Mutating a nanobody against a cupin domain-containing protein

This site on a cupin domain-containing protein poses a mixed chemical problem: its strands expose greasy side chains beside charged ones, and loops flank them. A binder has to cover the nonpolar surface without leaving charges buried and unpaired.

The target sequence is: MERKYTKPVRNIADADLMDFMSPKEKFKAKLCRMGPSIGAEKLGACYTELEPGRKSFPFHVHHVNEEMIYVIEGEGEYRFGPQTYKVGAGDLIAAPAGGPERAHQMTNTGDKALRYLCFSTMYPVDVVEYPDSGKILSYSANPENPAAPRLRHIARPGTSIDYFEGEDD

The starting nanobody is: EVQLVESGGGLVQAGGSLRLSCAASGSSRIFGTMGWYRQAPGKQRVVVASIDNDGSAFYSNSVKGRFTISRDNAKNTVYLQMNSLKPEDTAVYYCWLNPLLIIEYWGQGTQVTVSS

All structures and outcomes here come from computation, and none from experiment. Numbering runs sequentially along each chain, not by an antibody scheme. Each round mutates the template, meaning the best binder so far.

1. Binder E104, in CDR3, lies against target R152 and forms a salt bridge with it. If I introduce E104D, does predicted binding go down? Yes, it drops, and the template stays. No reliable bound structure emerges, though aspartate keeps the charge, so its shorter reach may be the cost.

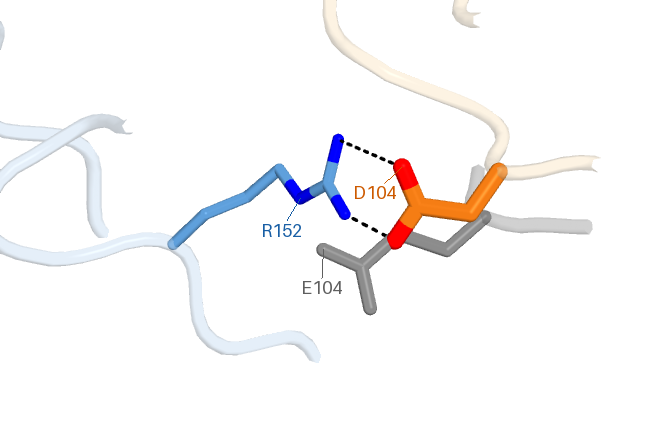
E104D beside target R152, with the old side chain gray, the new one orange and the target's residues blue. Only one of the repeated predictions is pictured each time, with dashes for its possible hydrogen bonds; the text counts only contacts that most of the models share.

2. Binder F31, in CDR1, nestles among target M18, F20, L31 and R33 and shares a backbone hydrogen bond with D19. Hypothetically, would F31M make binding worse or better? Far worse, by prediction, so F31 stays. The variant cannot be placed with confidence. Flexible methionine probably fills this patch less well than a flat ring.

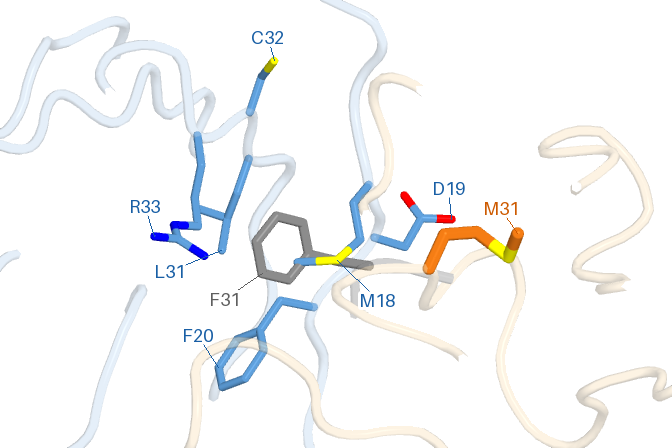
F31M among target M18, D19, F20, L31 and R33.

3. Binder F31 covers that patch, F58 in CDR2 touches target M1 and P146, and binder L101 in CDR3 meets target Y139 and R152. Would the binder bind better or worse after F31V, F58Q and L101E? Much worse, the model suggests, and the set is discarded. The binding position is uncertain. Each mutation removes nonpolar surface, but none can be blamed alone.

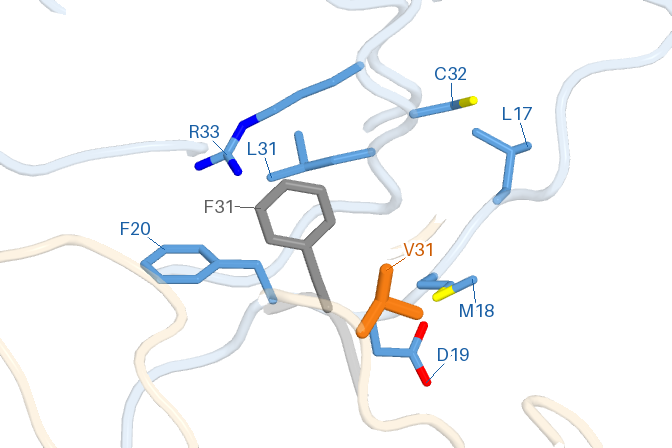
F31V, laid onto the earlier design's pose, near target M18, F20, L31 and R33.

4. Binder I30, in CDR1, only grazes target M18 and D19, while binder F31 and F58 sit as before. If I introduce I30V, F31N and F58L, does predicted binding go down? Yes, steeply, leaving the template unchanged. No trustworthy complex results. Losing the F31 ring is again a suspect, although the other mutations may contribute.

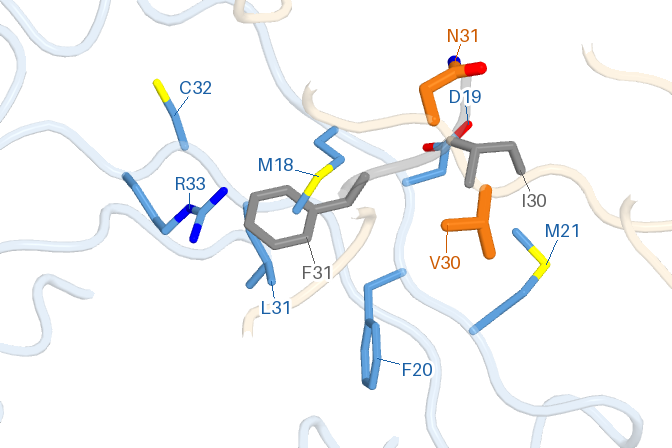
F31N and I30V near target M18, D19, F20 and L31.

5. Binder P99, in CDR3, rests on target F20. Would P99W make this a worse binder or a better one? Worse, as computed, so it is dropped. Tryptophan reaches target F20 and M21, and binder D52 gains a salt bridge to target R33. However, binder F58 loses target M1, and binder I102 loses target L137 and R152, suggesting that the bulky ring displaces other contacts.

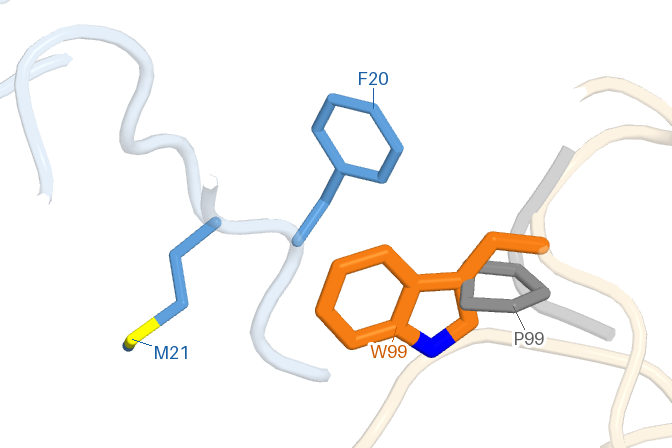
P99W beside target F20 and M21.

6. Binder S56, in CDR2, skims target E2 and K4, while binder L101 touches target Y139 and makes a backbone hydrogen bond to R152. Would binding be better or worse after S56V and L101F? Better, by prediction, and both enter the template. V56 settles against target M1, P36 and S37, and F101 adds target L137 to the old contacts. Binder D54 gains a salt bridge to target R10 and a hydrogen bond to S37, while binder A57 pairs backbones with target E2. Added nonpolar contact plausibly seats both loops, though the credit cannot be divided.

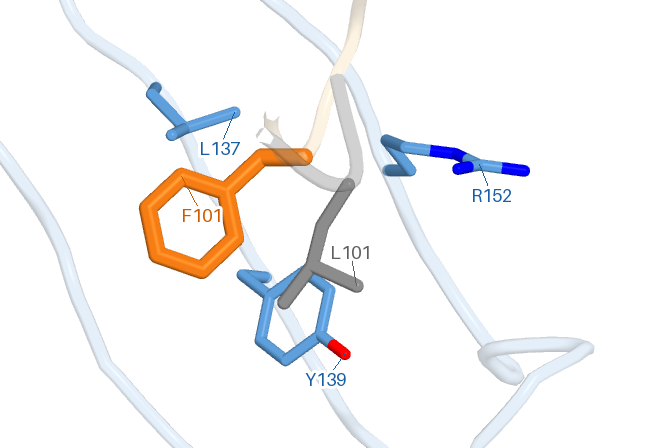
L101F with target L137, Y139 and R152.

7. In CDR2, binder D54 now holds target R10 and S37, and binder A57 and Y59 meet target E2. If I introduce D54P, A57I and Y59N, does modelled binding go down? Yes, sharply, and none is kept. The complex is too uncertain to read, but proline cannot form the salt bridge and may distort the loop.

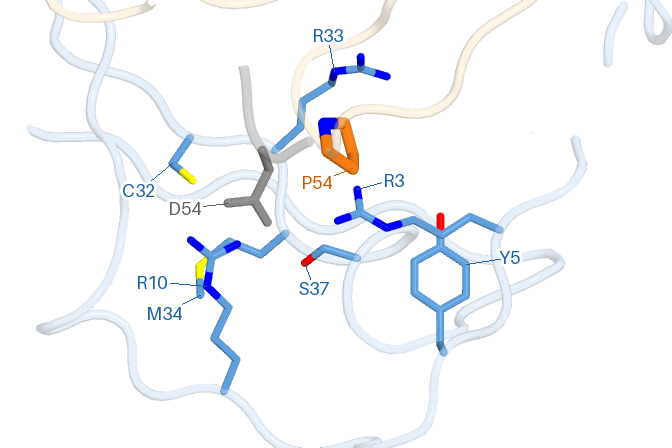
D54P near target R10, C32, R33 and S37.

8. Binder R29, in CDR1, forms a salt bridge with target D16, leans on M18 and pairs backbones with D19. Hypothetically, would R29Y make binding worse or better? Far worse in the prediction, so the template stands. No dependable placement is found. The likely cost is the positive charge facing target D16.

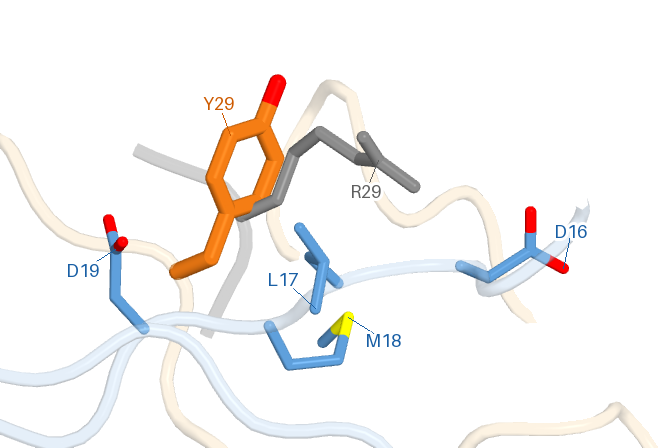
R29Y beside target D16, M18 and D19.

9. Binder N53, in CDR2, lightly brushes the target around M18 and R33, and binder A57 bonds to the backbone of target E2. Would the binder do better or worse after N53F and A57R? Much worse, as modelled, and both are set aside. F53 contacts target M18 and binder L100 gains target L31, but R57 scarcely reaches target E2. Binder D54 loses its bonds to target R10 and S37, and binder F58 loses target M1. The larger side chains seem to unseat CDR2.

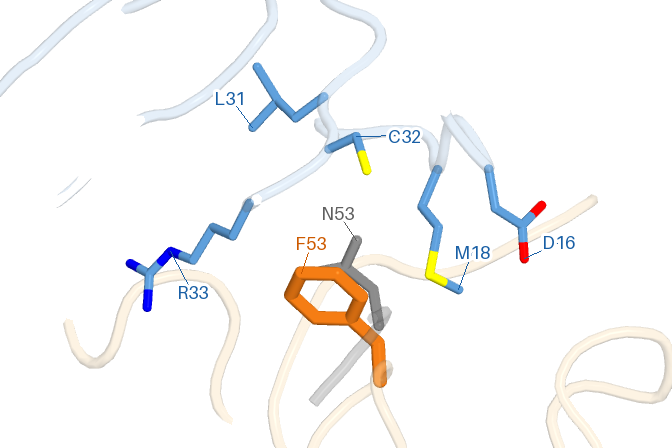
N53F near target D16, M18, L31 and R33.

10. Binder D54 and E104 form salt bridges with target R10 and R152, respectively. If I introduce D54E and E104D, does predicted binding go down? Yes, it drops, and neither carries forward. Both bridges survive, but E54 no longer lies against target R33, nor D104 against target R152. Side-chain length appears to matter as well as charge.

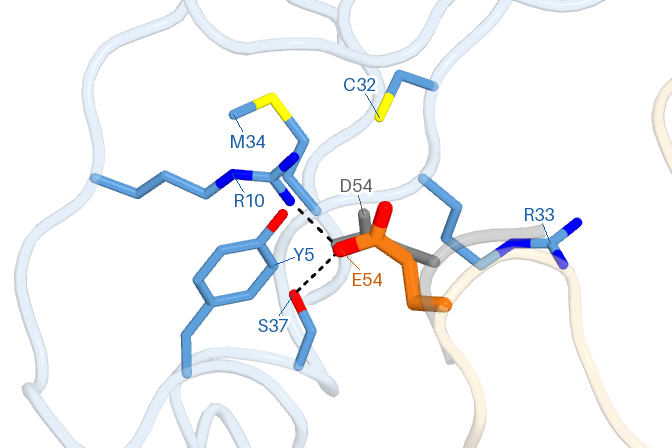
D54E with target R10, C32, R33 and S37.

11. Binder F58 touches target M1, E144, N145 and P146. In CDR3, binder N98 grazes target R152, which binder E104 holds. Would F58Y, N98D and E104D make binding worse or better? Far worse, by computation, so the template remains. D98 and D104 both form salt bridges with target R152, while Y58 retains target E144 and P146. The binder shifts, and despite some new CDR1 contacts, its R29 and F31 lose their backbone bonds to target D19, with F31 also leaving target F20. That slippage probably outweighs the extra bridge.

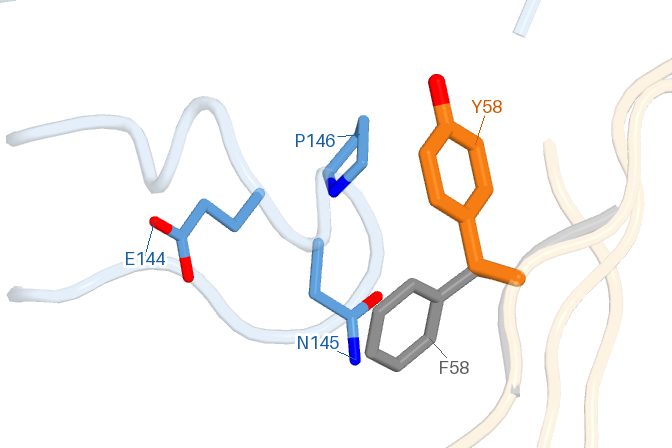
F58Y near target E144, N145 and P146, with the old binder laid onto the new pose.

12. Binder F31 occupies its patch around target M18, binder N53 skirts it, and S50 in CDR2 just reaches target A147. Would binding be better or worse after F31V, S50Q and N53K? Much worse, the model predicts, and all are rejected. No convincing arrangement emerges, as with the earlier F31 replacements, though the ring's share is not isolated here.

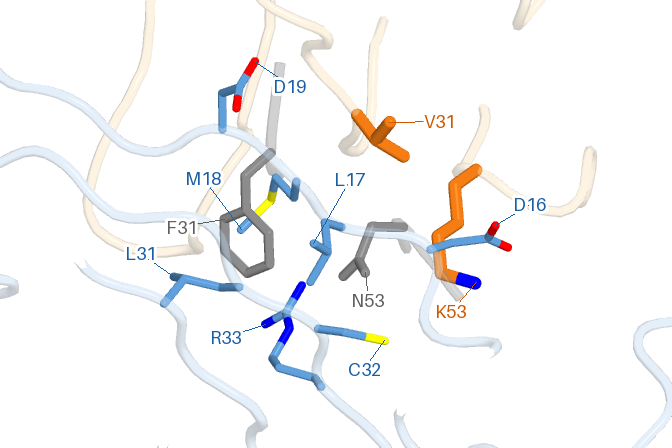
F31V and N53K near target M18, D19, L31 and R33.

13. Binder R29 pairs with target D16, binder F58 spans target M1 and the P146 loop, and I103 in CDR3 hardly meets target F20. If I introduce R29K, F58Y and I103E, does predicted binding go down? No, it goes up, and all three join the template. K29 preserves arginine's contacts, Y58 trades target E144 for A147, and E103 only brushes target R152. Binder S50 and N53 gain hydrogen bonds to target N145 and the R33 backbone, respectively. Binder W96 moves from target A147 to A148, while binder Y37 loses its bond to target A147 and binder P99 loosens from target F20. The new hydrogen bonds may help, but no single mutation explains the gain.

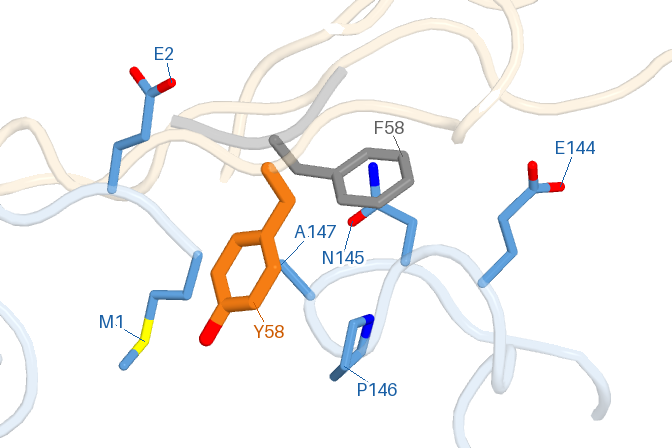
F58Y with target M1, N145, P146 and A147.

14. Binder P99 now makes only glancing contact with target F20. Hypothetically, would P99V make binding worse or better? Better, by prediction, and the template takes it. V99 sits against target F20, binder N98 hydrogen-bonds to the backbone of target A147, and binder F101 gains target A147 and A148. Binder Y58 and L100 give up target A147 and F20, respectively. Valine plausibly frees the backbone and fills the space without tryptophan's bulk.

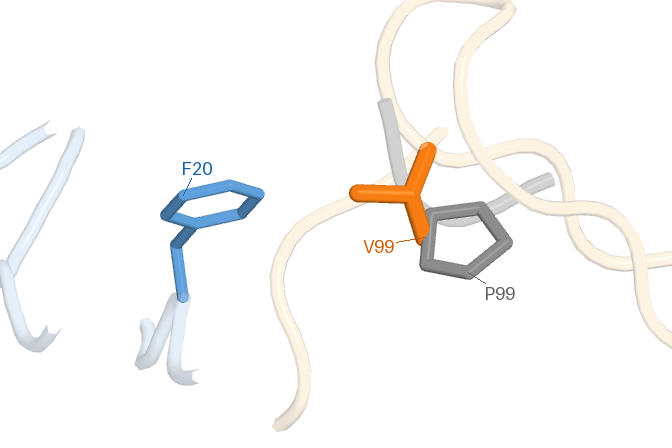
P99V beside target F20.

15. Binder S50 hydrogen-bonds to target N145, and binder D54 holds target R10 and S37. Would the binder bind better or worse after S50R and D54W? Far worse, as computed, so neither is adopted. Its placement is unresolved. Large side chains probably crowd these positions and break their polar bonds.

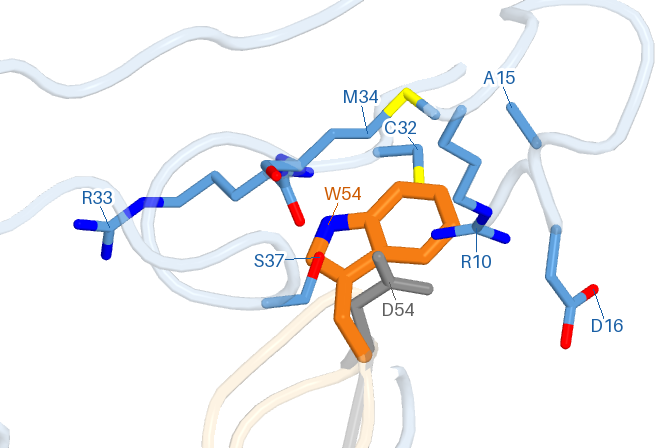
D54W, laid onto the earlier design's pose, near target R10, R33 and S37.

The best design comes from round 14, carries R29K, S56V, F58Y, P99V, L101F and I103E, and is predicted to bind far better than the start.

Its sequence is: EVQLVESGGGLVQAGGSLRLSCAASGSSKIFGTMGWYRQAPGKQRVVVASIDNDGVAYYSNSVKGRFTISRDNAKNTVYLQMNSLKPEDTAVYYCWLNVLFIEEYWGQGTQVTVSS

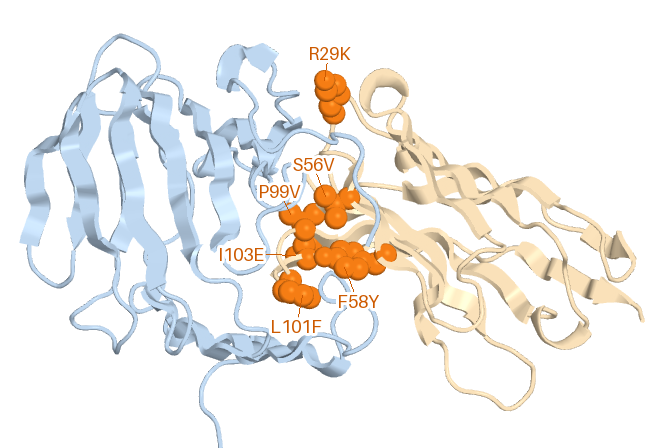
The whole final complex, with the target pale blue, the binder pale orange and side chains that differ from the start as orange spheres.

What does this target want from a binder? In CDR1, the predictions favor phenylalanine at 31 against target M18, L31 and R33, and lysine or arginine at 29 facing target D16, both with backbone bonds to target D19. In CDR2, they favor aspartate at 54 for target R10, small polar residues at 50 and 53, and alanine at 57 along target E2. Valine at 56 and an aromatic ring at 58 cover target M1. In CDR3, they favor valine at 99 on target F20, phenylalanine at 101 on target Y139 and glutamate at 104 beside target R152.

Several of these preferences rest on grouped mutations. Single mutations argue most directly against losing the ring at binder position 31 or the charge at 29, shortening 104, or putting tryptophan at 99, while the grouped ones also caution against bulk at 50, 53, 54 and 57.